Mutating a minibinder against a Streptomyces methyltransferase-domain protein

The target was the methylated-DNA-[protein]-cysteine S-methyltransferase DNA binding domain-containing protein from Streptomyces.

Target sequence: MSEELPAYAERVLDAAERIPPGRVMTYGDVAEWLDEGGPRQVGRVMALYGGAVPWWRVVRSDGRPLPGSERRALEHYRTESTPLRETATGEQRLDMRRARWDGRDGGSGPGGRDEAHI

Starting binder sequence: SEELKEIFEEFKELFPEMWKKLKKLRKEAEEEGSEESKRRYQAMRRLMDAAIELGLLFLSESDAEKLQEGLNRLERIFEDFLASQ

Structure prediction before any mutation:
Amino acid sequence: MSEELPAYAERVLDAAERIPPGRVMTYGDVAEWLDEGGPRQVGRVMALYGGAVPWWRVVRSDGRPLPGSERRALEHYRTESTPLRETATGEQRLDMRRARWDGRDGGSGPGGRDEAHI
Amino acid sequence: SEELKEIFEEFKELFPEMWKKLKKLRKEAEEEGSEESKRRYQAMRRLMDAAIELGLLFLSESDAEKLQEGLNRLERIFEDFLASQ
């Protein structure tokens, strides 16, 4: 099985940087947005090199803060006003329905200028 | 080996600065379009590609021979990058 291509990693990191403050994408959302790879491949790039980008904006689908980085991630969410919710057990989680970004930045889409990813 | 892993972890700590430089060089290549600006961008991209490939070998728990080959390749590409500055 072919390993992840180096250009792929650049695109994953670019995608993470494009997520607006206050919004998030899951690993699967990023893979779908890129139309390449899967959540596992996105996760490998983020585990290796996510520290270079707003890593807290790429999350697991369950909205739980990343173990080991929970406090740091929550600080970022509070600073960016990312929607949070509290579970029945008192845990803080992302309110994924409100926080999840659809990959669009408000542009009109087709017919516009090139997005500049290459 | 533990020595190879430590060397890679040190290299990985440089990645945020390398990422910033790659984006700057990419923008310069797009705006200037010169062969020199494109070469600078591609040289940094090759370096990042090699670092990513080595990281994947570590994640897959490849044997020591493959890890050493990956590290040697990364070092050669890094030296070439420095010489091209």

Nothing was measured in a laboratory; every structure and every outcome here was a computed prediction.

The first mutant carried Arg45Lys, in the binder's second helix, and its predicted affinity stayed about the same. Arginine had formed a salt bridge with the target's Glu10, and lysine, also positively charged, kept it. A few contacts shifted elsewhere, including the loss of a hydrogen bond from binder Tyr41 to that glutamate. The starting sequence remained the working design.

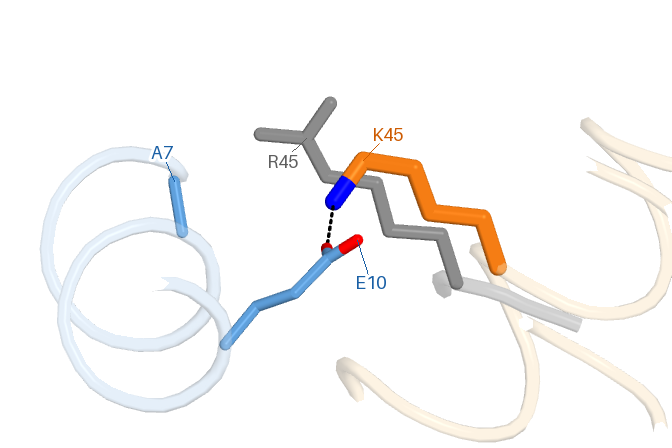
Arg45Lys beside target Ala7 and Glu10, with the old side chain in gray, the new one in orange and the target's residues in blue. Dashes in these pictures mark polar contacts in a single prediction; a bond that most other predictions lack is treated as absent in the text.

Trp19Val, in the first helix, seemed to hurt predicted binding badly. The tryptophan had lain against the target's Glu10, Leu13, Asp14, Glu17, Ala52 and Val53, and hydrogen-bonded to Glu17. With valine, the binder could not be placed reliably on the target. A small branched side chain presumably could not cover the surface spanned by the indole ring, and it had no hydrogen bond to offer.

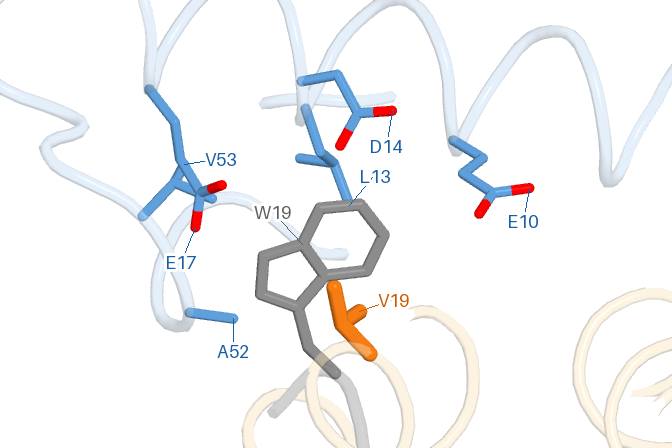
Trp19Val with target Glu10, Leu13, Asp14, Glu17, Ala52 and Val53.

Introduced into the binder's first helix, Leu22Phe gave a much improved predicted affinity. Both residues rested against target Glu10, but a flat aromatic ring may have covered the carbon portion of that side chain better. Elsewhere, binder Ile52 and Glu53 now reached target Pro6, binder Leu56 traded target Arg44 for Leu5, and binder Tyr41 lost its hydrogen bond to Glu10. Most of those shifts had also accompanied the neutral Arg45Lys, so they were unlikely to be the whole explanation. This mutant became the working design.

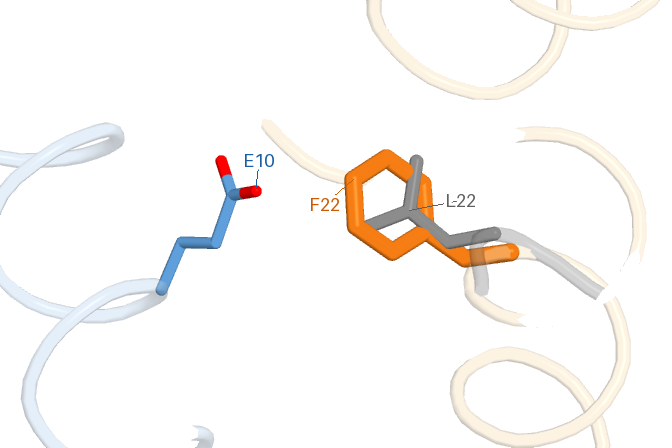
Leu22Phe next to target Glu10.

With Ile52Leu in the second helix, modelled binding was down against the working design. Either isomer touched the target's Pro6, Ala9 and Tyr49, so the contacts did not explain the drop. Isoleucine branches closer to the backbone, and that shape may have fitted this nonpolar patch more closely. Ile52 was kept.

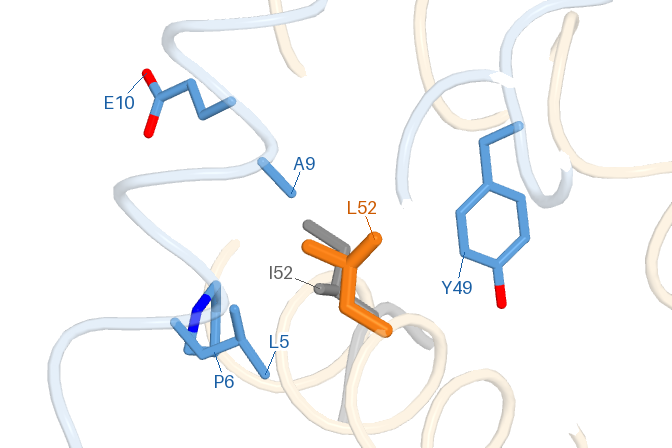
Ile52Leu among target Leu5, Pro6, Ala9, Glu10 and Tyr49.

The Glu53Tyr mutant, also altered in the second helix, was predicted to bind the target better. Glutamate had only leaned on target Pro6. Tyrosine kept that contact and added hydrogen bonds to the backbone of target Ser2 and Glu3. The likely advantage was its combination of a ring, which sits well against proline, and a hydroxyl that can donate or accept hydrogen bonds. Tyr53 joined Phe22 in the working design.

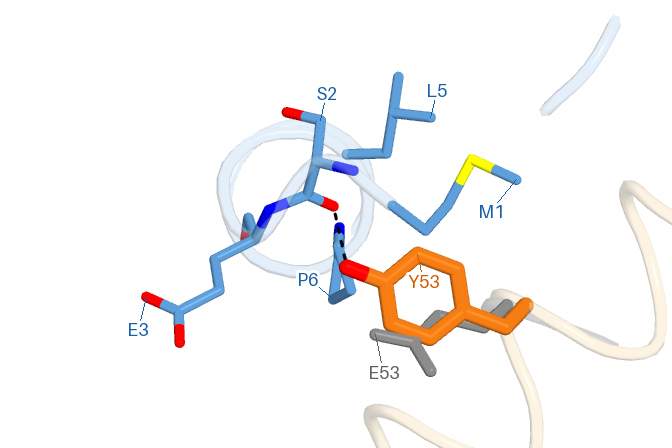
Glu53Tyr with target Met1, Ser2, Glu3, Leu5 and Pro6.

There was reason to expect that Leu59Val, further along the second helix, made binding much weaker. Leucine had touched both Arg44 and Leu48 of the target, whereas the shorter valine reached only Leu48. The lost packing probably mattered, since arginine has a long carbon stem that a hydrophobic neighbour can lie against. The working design retained Leu59.

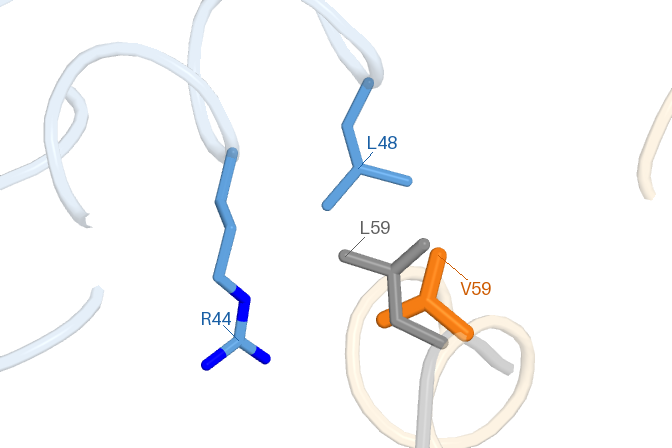
Leu59Val facing target Arg44 and Leu48.

Predicted affinity for the Leu56Met mutant stayed about the same. In the second helix, leucine had touched only target Leu5, while the longer, flexible methionine also reached Arg44, Val45 and Leu48. Binder Tyr53 picked up a contact with target Leu5 too. The cost of holding methionine in one conformation may have offset the added packing. Extra contacts were no guarantee of improvement, and Leu56 stayed.

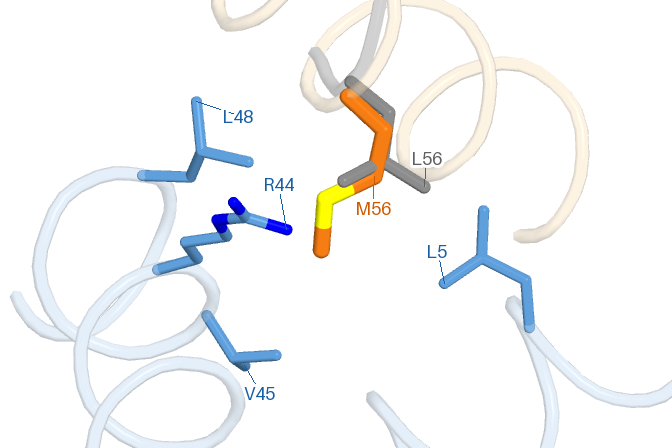
Leu56Met among target Leu5, Arg44, Val45 and Leu48.

Arg45Lys, tried again with Phe22 and Tyr53 now present, seemed to hurt predicted binding. Lysine again preserved the salt bridge to target Glu10, but binder Tyr53 lost its packing against target Pro6. That loss may explain why a swap tolerated in the starting sequence was costly here: a mutation's effect can depend on the rest of the design. Arg45 was retained.

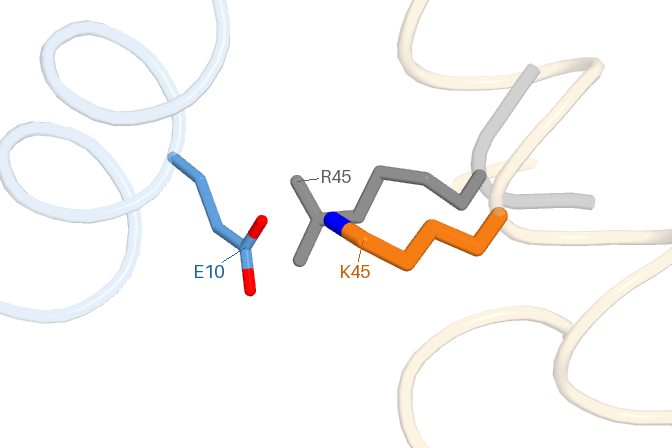
Arg45Lys beside target Glu10.

Placed in the first helix, Trp19Asp left the computed affinity severely compromised. Where tryptophan had provided broad packing and a hydrogen bond, the aspartate mutant yielded no trustworthy bound arrangement. Besides being small, aspartate would have brought a negative charge close to the target's Glu10, Asp14 and Glu17, which would probably repel it. The mutation was discarded.

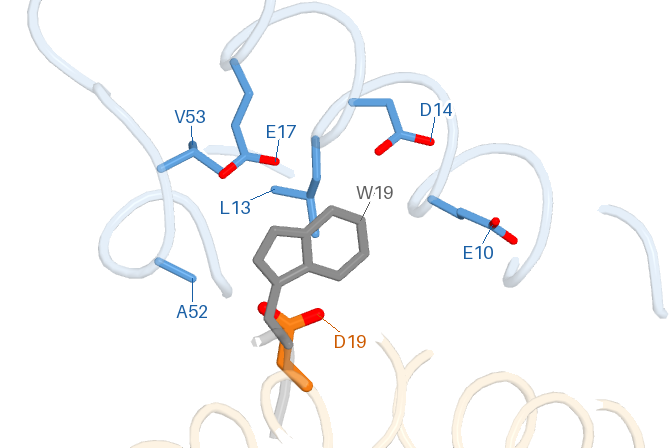
Trp19Asp laid onto the earlier design's pose, with target Glu10, Leu13, Asp14, Glu17, Ala52 and Val53.

With Phe11Tyr in the first helix, predicted binding fell far below that of the working design. Phenylalanine had only grazed target Tyr49, and tyrosine made no consistent contact with the target. So small a change at the interface did not account for the result. One possibility was that the added hydroxyl disturbed the binder's own packing. Phe11 stayed.

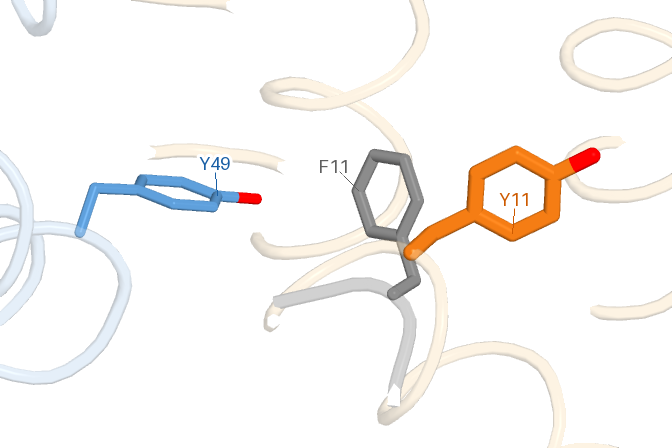
Phe11Tyr near target Tyr49.

The Tyr53Gln mutant probably bound the target less well, according to the prediction. Glutamine still touched target Pro6, but the hydrogen bonds to the backbone of Ser2 and Glu3 were gone, and a new contact between binder Leu56 and target Leu48 did not compensate. Like the original glutamate, glutamine can form hydrogen bonds, but both apparently lacked the rigid reach of tyrosine. Tyr53 was kept.

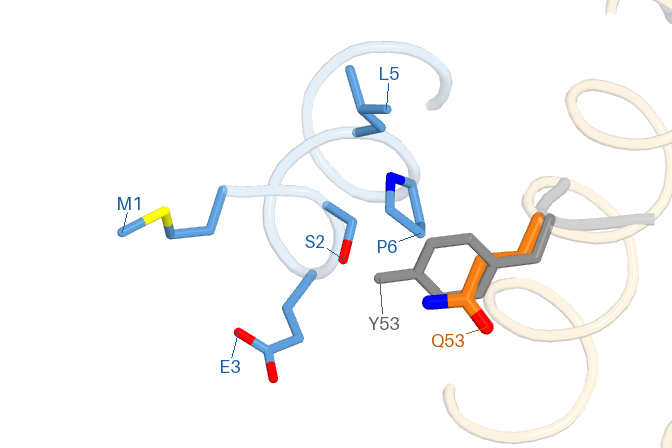
Tyr53Gln with target Met1, Ser2, Glu3, Leu5 and Pro6.

Gly55Ile, in the second helix, was expected from the modelling to make binding much weaker. Glycine had just brushed the target's Leu48 and Tyr49, and isoleucine pressed against both. Around it, however, binder Phe8 lost target Leu48, binder Ile52 lost target Ala9, and binder Leu59 lost target Arg44. The bulky side chain seemed to act as a wedge where glycine had let the surfaces come close. It was not carried forward.

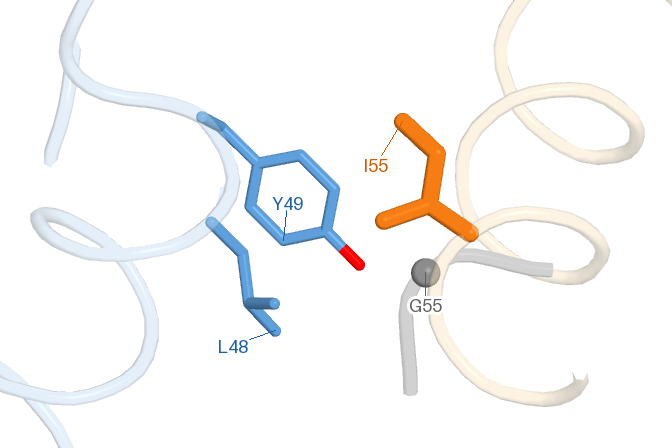
Gly55Ile facing target Leu48 and Tyr49.

Predicted affinity for the Leu59Ala mutant went down. Like valine, alanine kept the contact with target Leu48 and lost the one with Arg44. Binder Phe8 and Tyr53 also came away from target Leu48 and Pro6, respectively. Yet the penalty was smaller than with valine, so length alone could not explain both results; alanine's greater compatibility with a helix may have softened the loss. Leu59 again stayed.

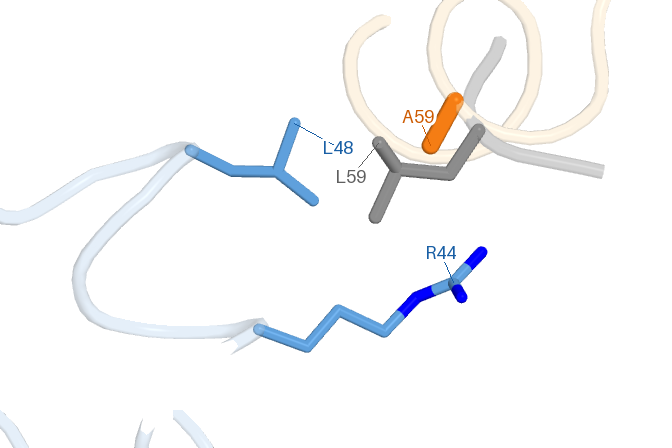
Leu59Ala facing target Arg44 and Leu48.

Arg26Asn, in the first helix, seemed not to matter for predicted binding. Arginine had formed salt bridges with the target's Glu10 and Asp14, while asparagine had no lasting partner on the target. Binder Lys23 gained a salt bridge to Asp14 as it gave up its packing against target Glu17, which may have covered the loss. Salt bridges exposed to water also often contribute little. The working design kept Arg26.

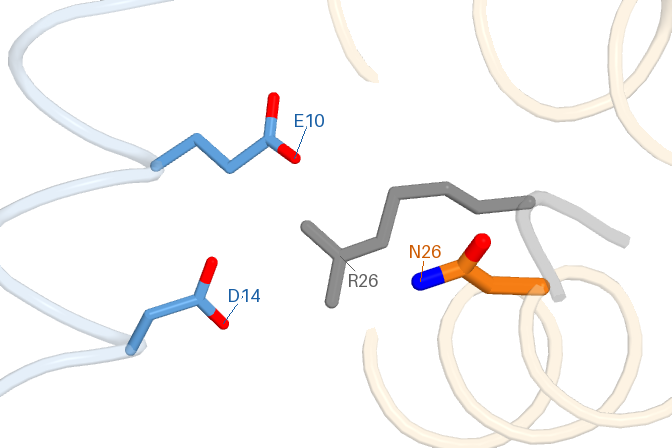
Arg26Asn with target Glu10 and Asp14.

Introduced into the binder, Trp19Arg gave a greatly reduced predicted affinity. Arginine formed salt bridges with the target's Glu10, Asp14 and Glu17 and still touched Leu13, but it lacked tryptophan's contacts with Ala52 and Val53. Binder Arg45 also lost its salt bridge to Glu10. Together with the valine and aspartate mutants, this suggested that the site depended on a broad ring, for which complementary charge was no substitute. Trp19 was retained.

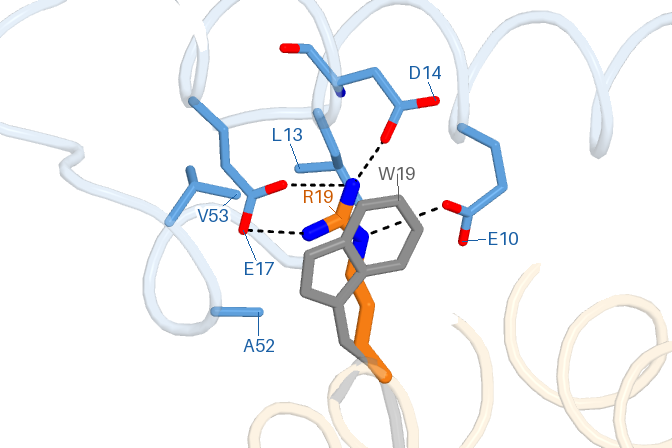
Trp19Arg with target Glu10, Leu13, Asp14, Glu17, Ala52 and Val53.

With Phe11Ile on the binder, computed binding was down relative to the working design. Isoleucine skimmed target Tyr49 much as phenylalanine had, while binder Leu56 gained target Leu48 and binder Tyr53 lost its packing on target Pro6. As with tyrosine at this position, the direct contacts explained little, and an indirect role in supporting the binder's helices was plausible. The mutation was set aside.

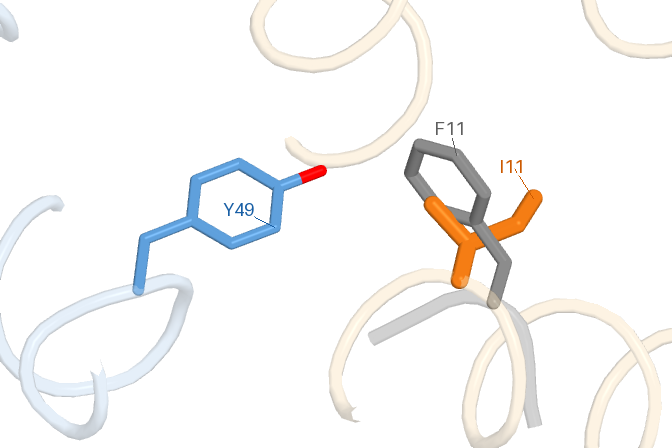
Phe11Ile near target Tyr49.

The best design overall was Leu22Phe + Glu53Tyr. It was predicted to bind far better than the starting sequence, and its interface was modelled with confidence.

Final binder sequence: SEELKEIFEEFKELFPEMWKKFKKLRKEAEEEGSEESKRRYQAMRRLMDAAIYLGLLFLSESDAEKLQEGLNRLERIFEDFLASQ

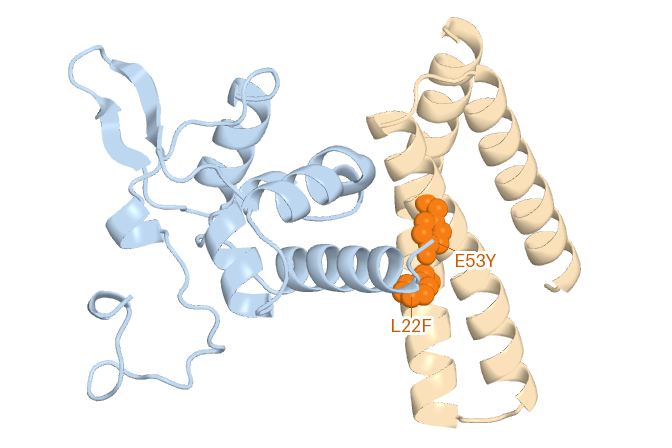
The whole final complex, with the target in pale blue, the binder in pale orange and the side chains from Leu22Phe + Glu53Tyr as orange spheres.

Along the binder's first helix, the predictions favored aromatic residues against the target's helical surface. Trp19 was central, spanning the target's Glu10 to Glu17 stretch as well as Ala52 and Val53, and none of its replacements came close. Beside it, binder Phe15 covered target Leu13, Tyr49 and Ala52, although it was never varied, and phenylalanine was strongly preferred to leucine at position 22. The binder's positively charged Lys23, Arg26 and Arg45 paired with the target's acidic residues. Arg26 could be exchanged for asparagine, whereas position 45 did better with arginine than lysine in the improved design.

Along the second helix, the predictions favored side chains of particular shape and reach: isoleucine at 52 against target Pro6, Ala9 and Tyr49, tyrosine at 53 to hydrogen-bond to the target's N-terminal backbone, and leucine at 59 to span target Arg44 and Leu48. Position 56 accepted leucine or methionine. The changes to avoid, by these predictions, were trading the binder's Trp19 for a small or charged residue, putting bulk at Gly55, shortening Leu59, and replacing Phe11, even though it scarcely met the target.